Q: A tyrosine sits among the strands of the site in question, on a DUF1653 domain-containing protein from Microbacterium. How does this nanobody meet that surface?

Target: MSDPRFELRKATDSEWLVLDHKYTADDSRQTVACVYQVDAVEVDVVWMRDLPLANCYMSADDVLADVRRFYATPDRTTSPIAIPHRPPFATA

Starting nanobody: QVQLVESGGGLVQAGGSLRLSCAASGFTSSFPVIAWFRRAPGKEREFVAYIFPPFGLIEYTDSVKGRFTISRDHAKNTVSLQMNSLRPEDTAVYYCAKIRNVASLTADYWGQGTRVTVSA

Here is the predicted structure of the unmutated complex.
């Protein structure tokens, strides 16, 4: 099932916006990222949020998928983690 | 090679105007997101303005609002900063930078800078 919260909107032949419909169009927080076509197999991303995600992808659809995946992950619990990490919070 | 080259700096009396240009080359995207920063003597580099096309987002630091105008020329791949009503406090080396993250103002590439001196 697609996550209706996020939308990839084409702005020009080579440029897209990733939009978060949690916010309305008059709220600057609606724009998550701007995506620019570099060549046939690469897009570059300028983020409007400080997300721990990549700065280049193979397609604009991959950017949207990565944003959806990131926000689909629940907040970490207090359970121990084997790798170094910031302490998780107990709440979502 | 990726390059950002600033030009247009100089000496001007208070109340005068200058127009800075930032020429971008070597980028694979057709128009990178560009910001202006400045460093006054003895101070840290500070944000001045950015332009975020094609989405029409333009932001200025408060001290320059109404006096400075950032614009782009897509055909020439340049970003300009028109500086009007200049004050001695605007004296600084002005840098253009390619922005990777607008929320944190994180830049990938920096120009060499162009000096602006505003005399009383």
């Amino acid at each position: 099932m697609s996550d209706p919260r996020f939308e990839l909107r084409k702005a020009t032949d080579s440029e897209w916006l990733v939009l978060d419909h949690k916010y309305t169009a008059d709220d600057s927080r609606q724009t998550v990222a701007c995506v620019y076509q570099v060549d046939a197999v690469e897009v570059d991303v300028v983020w409007m949020r400080d997300l721990p995600l990549a700065n280049c992808y193979m397609s604009a659809d991959d950017v949207l998928a990565d944003v959806r995946r990131f926000y689909a992950t629940p907040d970490r619990t207090t359970s121990p983690i084997a790798i170094p990490h910031r302490p998780p919070f107990a709440t979502a | 090679q990726v390059q950002l080259v600033e030009s247009g700096g100089g000496l001007v009396q208070a109340g005068g105007s200058l127009r800075l240009s930032c020429a971008a080359s070597g980028f694979t995207s057709s128009f990178p997101v560009i910001a202006w920063f400045r460093r006054a003597p003895g101070k840290e580099r500070e944000f001045v303005a950015y332009i975020f096309p094609p989405f029409g987002l333009i932001e200025y630091t408060d001290s320059v609002k109404g006096r400075f105008t950032i614009s782009r020329d897509h055909a020439k791949n340049t970003v300009s900063l028109q500086m009007n009503s200049l004050r001695p406090e605007d004296t600084a080396v002005y840098y253009c930078a390619k922005i990777r993250n607008v929320a944190s103002l994180t830049a990938d590439y920096w120009g060499q800078g162009t000096r602006v001196t505003v005399s009383a």

A: Every structure and outcome here is computed, not measured. The binder's CDR1 loop lies against that tyrosine, target Tyr36. CDR2 covers a hydrophobic patch around target Leu17, Cys34 and Met48, while CDR3 pairs backbones with target Trp47 and forms a salt bridge to target Asp44.

Q: What happens with p.Phe31Tyr + p.Ala103Arg in the binder?

A: Phe31 grazes target Tyr36, and Ala103 rests on target Arg49. The calculation disfavors this variant and finds no reliable pose. Two neighboring arginines might repel, but either substitution could be responsible.

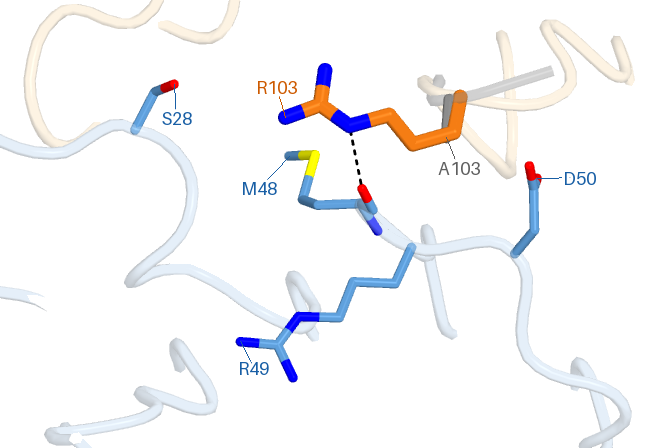
Binder p.Ala103Arg beside target Arg49 and Asp50, with the old side chain gray, the new one orange and target residues blue. Here and below, any dashes link polar atoms that lie close in one sampled model; the text follows the consensus of the predictions, so the two can differ.

Q: And p.Phe55Ile + p.Val102Trp?

A: Phe55 covers target Ala11, Leu17 and Cys34; Val102 pairs backbones with target Trp47 and touches target Met48. This variant is disfavored, and its placement is uncertain. Tryptophan may crowd the paired backbones, though its effect is not isolated.

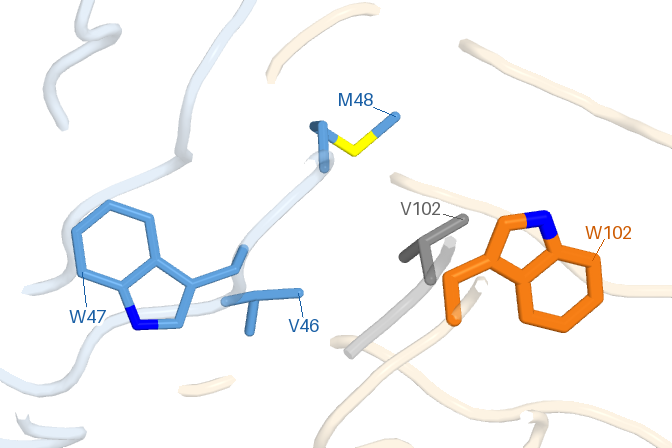
Binder p.Val102Trp, overlaid on the earlier pose, near target Val46, Trp47 and Met48.

Q: What about p.Lys98His + p.Val102Tyr?

A: Lys98 makes the salt bridge to target Asp44, and Val102 lies along target Trp47 and Met48. The pair is disfavored by the calculation, with no dependable pose. Mostly neutral histidine and bulky tyrosine are both plausible causes.

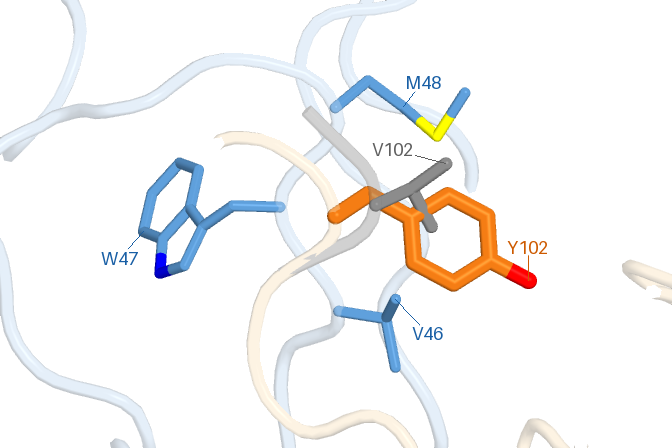
Binder p.Val102Tyr, overlaid on the earlier pose, near target Val46, Trp47 and Met48.

Q: How does p.Phe52Leu + p.Phe55Leu fare?

A: Phe52 contacts target Cys34 and Met48, and Phe55 contacts target Ala11, Leu17 and Cys34. The calculation favors this variant, which becomes the working design. The leucines keep those contacts except target Ala11, and binder Pro54 now reaches target Cys34 and Tyr36. Smaller hydrophobic side chains may let the loop settle closer, though neither leucine can be credited alone.

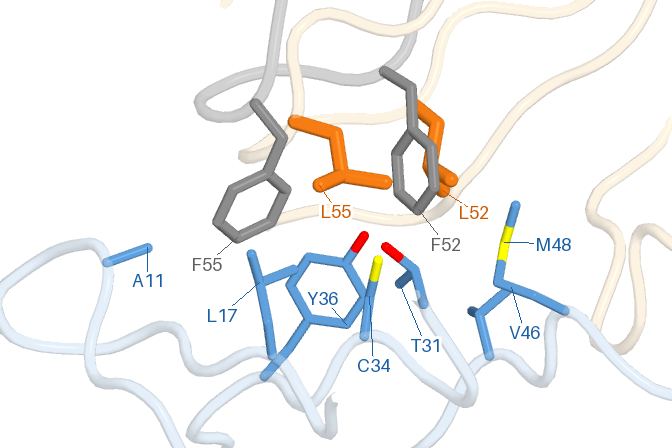
Binder p.Phe52Leu + p.Phe55Leu among target Leu17, Cys34, Tyr36 and Met48.

Q: From there, what does p.Phe31Leu + p.Thr106Ser do?

A: Phe31 leans on target Tyr36, while Thr106 has no lasting target contact. The calculation is indifferent, so the working design stays. Neither new residue holds the target, although hydrogen bonds appear from binder Thr28 to target Val38 and from binder Arg100 to target Asn55.

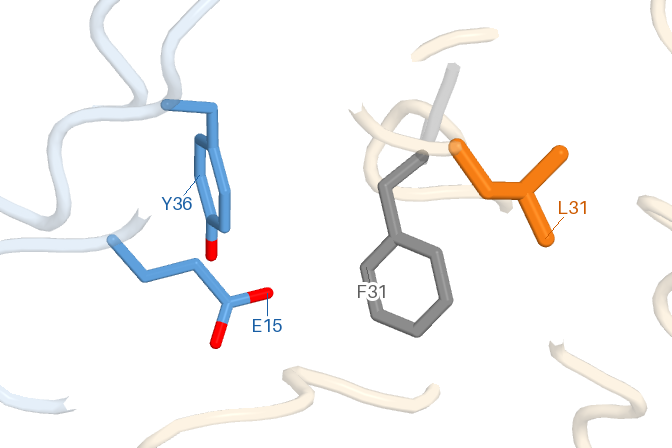
Binder p.Phe31Leu near target Glu15 and Tyr36.

Q: And p.Phe31Leu alone?

A: This replaces only the ring against target Tyr36, and the result is essentially unchanged. Leu31 makes no steady contact, suggesting that the ring contributes little in this pose.

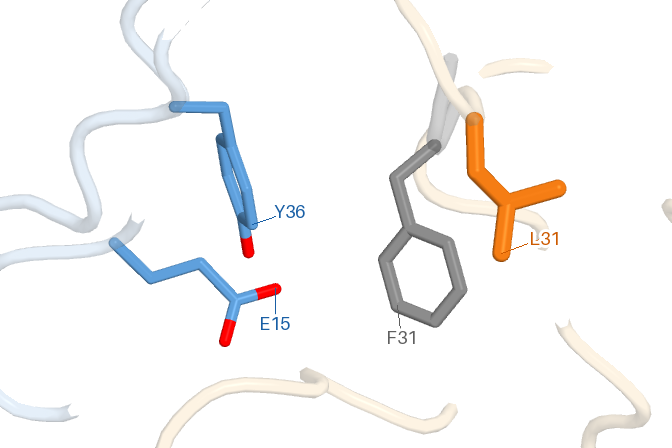
Binder p.Phe31Leu alone, with target Glu15 and Tyr36.

Q: What about p.Ser29Glu + p.Phe31Arg?

A: Ser29 brushes target Val38 and Asp44, and Phe31 meets target Tyr36. The variant is strongly disfavored by the calculation. No trustworthy pose emerges, so repulsion between Glu29 and target Asp44 is only a guess, and Arg31 may contribute.

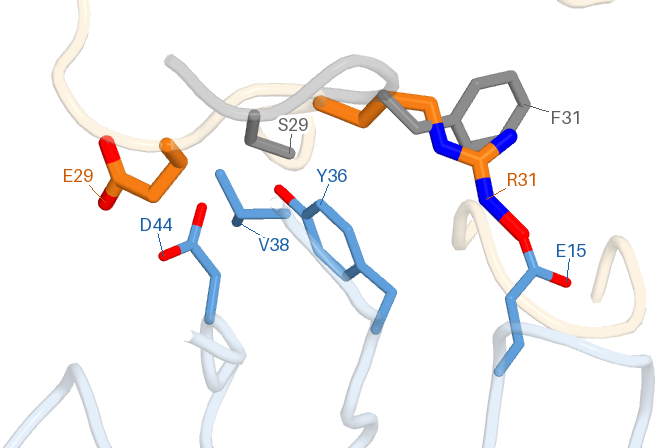
Binder p.Ser29Glu + p.Phe31Arg near target Glu15, Tyr36, Val38 and Asp44.

Q: How does p.Pro53Ile + p.Leu57Lys compare?

A: Pro53 only skims target Tyr36, as Leu57 does target Met48. The pair is neither favored nor disfavored, and is not kept. Unlike proline, isoleucine has a backbone NH, and the backbone of Ile53 hydrogen-bonds to target Tyr36. Lys57 stays peripheral and CDR1 gains contacts, but binder Pro54 leaves target Cys34, so gains and losses may cancel.

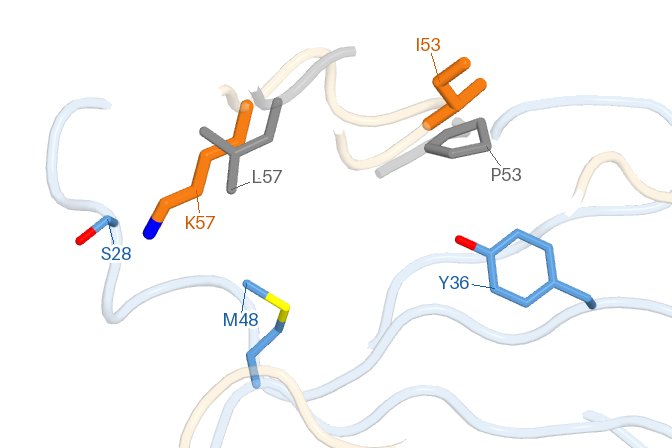
Binder p.Pro53Ile + p.Leu57Lys near target Ser28, Tyr36 and Met48.

Q: What does p.Pro32Ala do?

A: Pro32 has no stable contact with the target. The substitution is strongly favored by the calculation and joins the two leucines in the working design. The pose shifts: Ala32 sits against target Tyr36, while binder Ser29 and the backbone of binder Ser30 hydrogen-bond to target Glu15. Some contacts go, including binder Val33 with target Tyr36 and binder Leu52 with target Cys34. Removing proline's constraining ring probably lets CDR1 adopt a better-fitting shape.

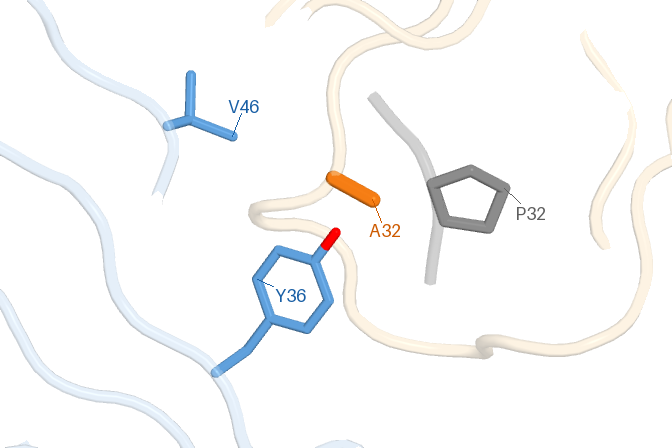
Binder p.Pro32Ala beside target Tyr36 and Val46.

Q: On that background, what about p.Arg100His?

A: Arg100 forms a salt bridge with target Asp44, pairs backbones with target Trp47, and both touches and hydrogen-bonds to target Asn55. The calculation strongly disfavors the change. His100 keeps the backbone pairing and packing but loses the bridge and the bond to target Asn55. The pose also moves, breaking CDR1's bonds to target Glu15, and these losses may add up.

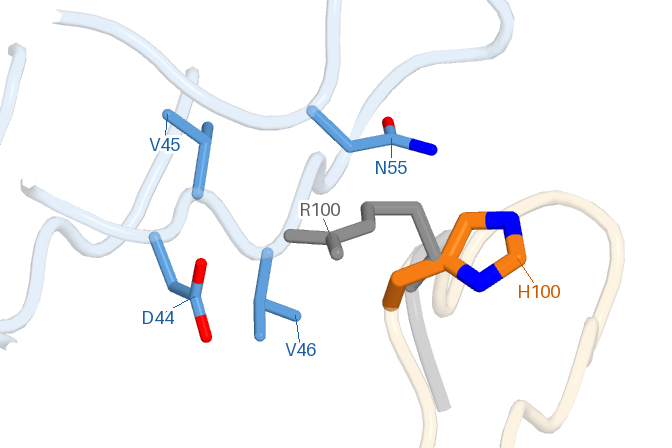
Binder p.Arg100His near target Asp44 and Asn55.

Q: And p.Ser30Thr + p.Arg100Asn?

A: The backbone of Ser30 bonds to target Glu15, and Arg100 engages target Asp44, Trp47 and Asn55. This variant is heavily disfavored. Thr30 loses its hold, and short, neutral Asn100 gives up the salt bridge and the hydrogen bond to target Asn55. Either substitution could matter.

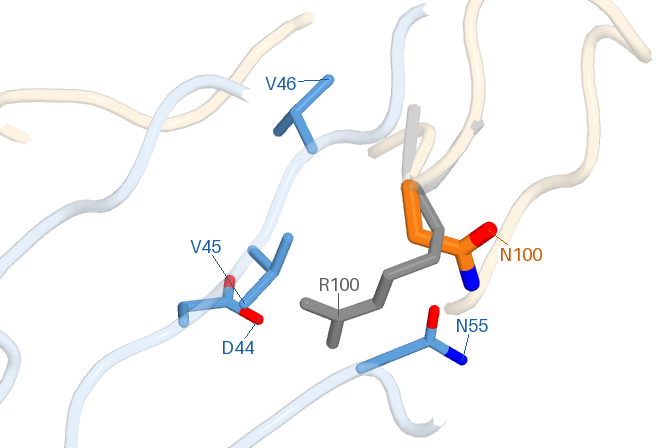
Binder p.Arg100Asn near target Asp44 and Asn55.

Q: What comes of p.Val33Leu + p.Arg100Thr?

A: Val33 rests on target Val46, and Arg100 has the same three partners. Again the calculation strongly disfavors the pair. Leu33 still meets target Val46, but Thr100 lacks arginine's side-chain bonds, and binder Ser30 and Phe31 lose contacts. The cost may be spread across both loops.

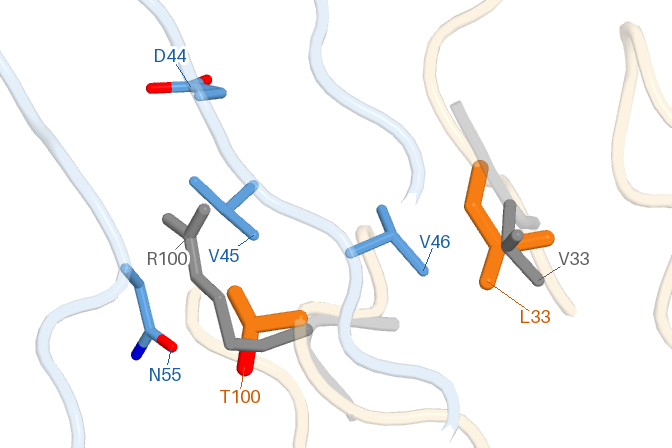
Binder p.Val33Leu + p.Arg100Thr near target Asp44, Val46 and Asn55.

Q: How about p.Ile34Met + p.Arg100His?

A: Binder Ile34 makes no steady target contact, while Arg100 bridges to target Asp44. The variant comes out about level and is not adopted. His100 still lacks the bridge, Met34 stays off the target, and binder Phe31 gains contact with target Tyr36. Since histidine alone is strongly disfavored, methionine seems to compensate, but the contacts do not explain how.

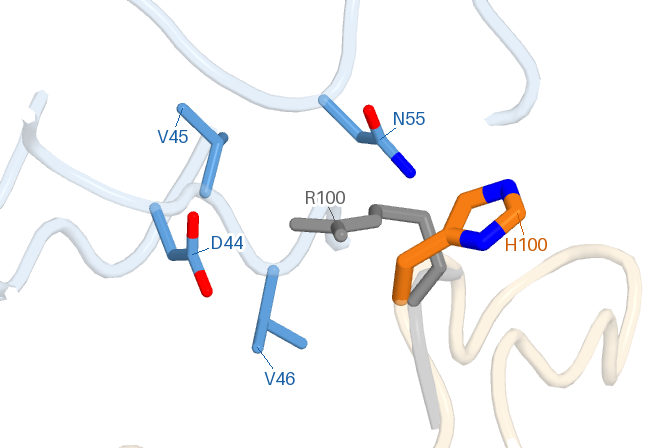
Binder p.Arg100His with target Asp44, Val45, Val46 and Asn55.

Q: What does p.Phe31Leu do in the present working design?

A: Phe31 now nestles among target Ala11, Glu15, Trp16, Leu17 and Cys34. Here leucine is strongly disfavored by the calculation. It keeps most of those neighbors and adds a backbone bond to target Glu15, but misses target Ala11; the pose shifts, and binder Ala32 leaves target Tyr36. The ring, dispensable earlier, apparently matters once CDR1 places it in this patch.

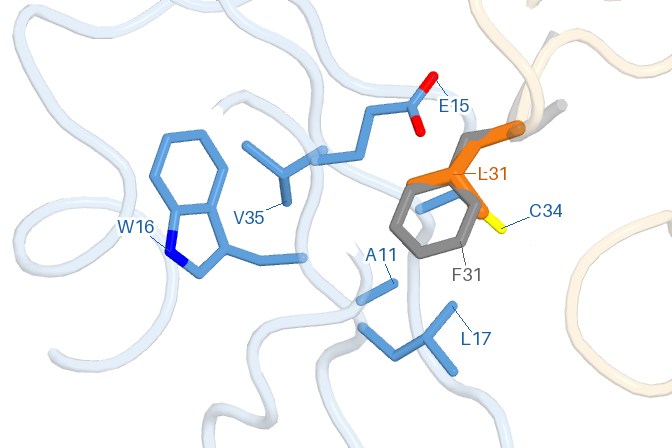
Binder p.Phe31Leu, with the old binder overlaid on the new pose, among target Ala11, Glu15, Trp16, Leu17 and Cys34.

Q: And p.Pro54Lys + p.Asp108Asn?

A: Neither original residue steadily touches the target in this pose. The calculation disfavors the variant. Lys54 only grazes target Thr12 and Glu15, Asn108 stays away, and binder Leu55 loses target Met48. An indirect effect on loop shape is possible, from either position.

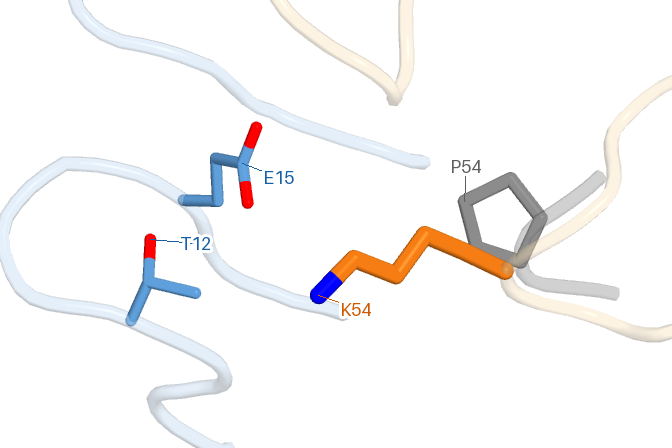
Binder p.Pro54Lys near target Thr12 and Glu15.

Q: What about p.Ala32Trp?

A: Ala32 lies against target Tyr36. The calculation shows no real preference, so alanine stays. Trp32 both touches and hydrogen-bonds to that tyrosine, but binder Lys98 loses its salt bridge and binder Val33 leaves target Val46. The large ring seems to trade one set of contacts for another.

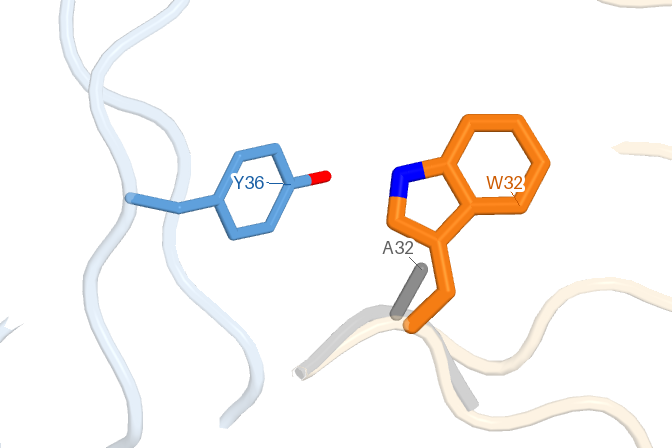
Binder p.Ala32Trp beside target Tyr36, with the old binder overlaid on the new pose.

Q: How does p.Ser30Tyr fare?

A: Ser30 bonds to target Glu15 through its backbone. The outcome is about the same, and serine remains. Tyr30 makes the same bond, which probably explains why the larger side chain matters little.

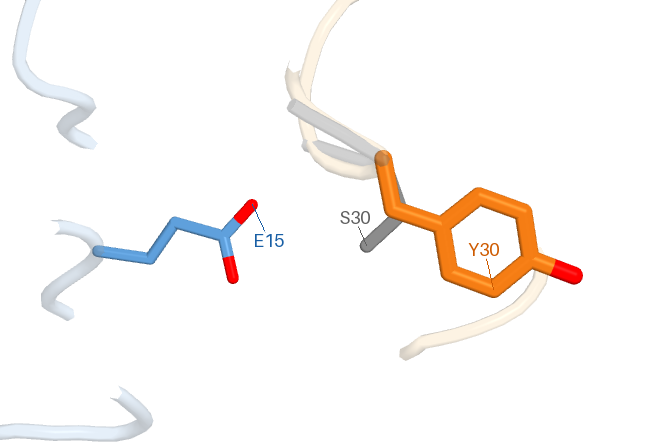
Binder p.Ser30Tyr beside target Glu15.

Q: And p.Val102Leu?

A: Val102 pairs with the backbone of target Trp47 and touches target Met48. Leucine is neutral in the calculation and is not carried forward. It keeps both contacts and adds target Val46, but binder Leu52 and Leu55 come off target Met48, perhaps offsetting the gain.

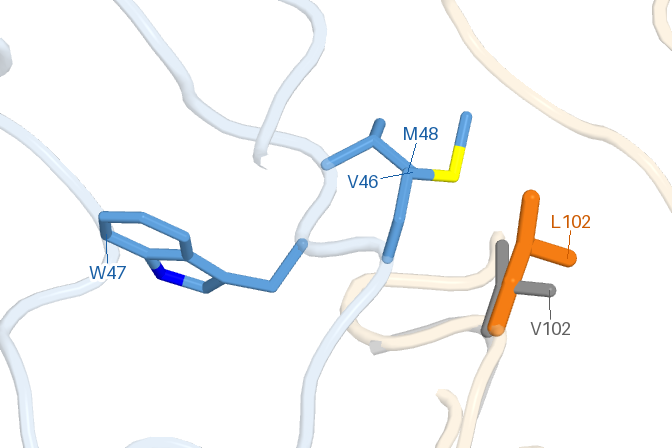
Binder p.Val102Leu near target Val46, Trp47 and Met48.

Q: What does p.Val33Asp do?

A: Val33 sits on target Val46. This substitution is strongly disfavored by the calculation. Asp33 lies against target Tyr36 and Val46, close to the negative charge of target Asp44; the pose shifts, and CDR1's bonds to target Glu15 disappear. Repulsion and the cost of burying a carboxylate are likely reasons.

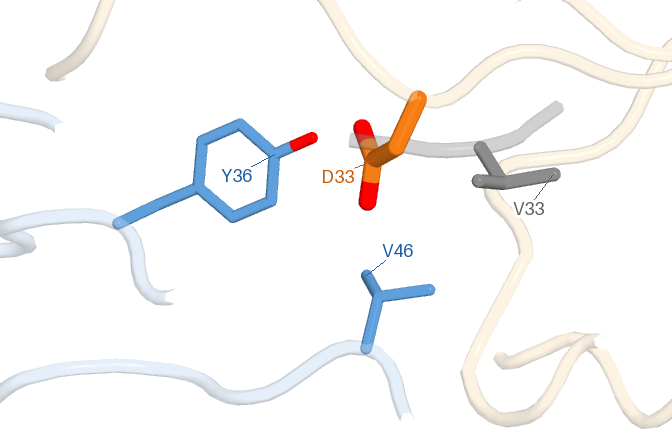
Binder p.Val33Asp beside target Tyr36 and Val46.

Q: Which design comes out best overall?

A: The one carrying p.Pro32Ala + p.Phe52Leu + p.Phe55Leu. It is strongly favored over the start, and its interface is predicted with confidence.

Final nanobody: QVQLVESGGGLVQAGGSLRLSCAASGFTSSFAVIAWFRRAPGKEREFVAYILPPLGLIEYTDSVKGRFTISRDHAKNTVSLQMNSLRPEDTAVYYCAKIRNVASLTADYWGQGTRVTVSA

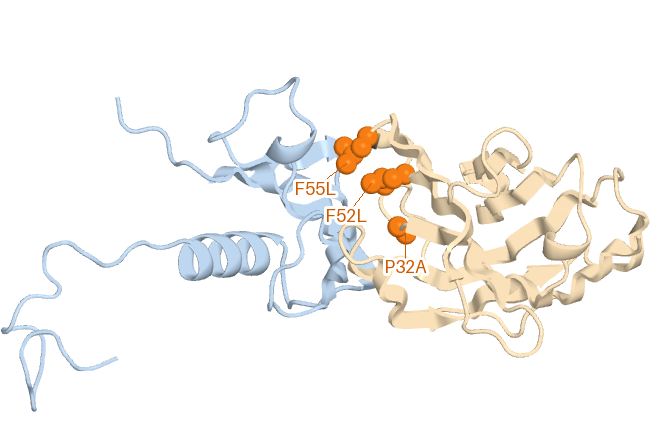
The whole final complex, with the target pale blue, the binder pale orange and side chains that differ from the start as orange spheres.

Q: So what does this target want from a binder?

A: In CDR1, the predictions favor replacing proline at position 32, where alanine is enough and tryptophan is tolerated. In the resulting pose they favor the ring of Phe31 in the patch around target Trp16 and Leu17, hydrogen bonds from positions 29 and 30 to target Glu15, and nonpolar Val33 on target Val46. In CDR2, leucines at 52 and 55 together suit the hydrophobic surface around target Cys34 and Met48.

In CDR3, they favor positive Lys98 and Arg100 facing target Asp44, although histidine at 100 is tolerated alongside binder Met34. Positions 100 and 102 pair backbones with target Trp47, with valine or leucine accepted at 102.

The predictions argue against an acid at binder position 33, or shrinking Phe31 once it is seated. Less certainly, since these come only in pairs, they also argue against glutamate at 29, large aromatics at 102 and arginine at 103.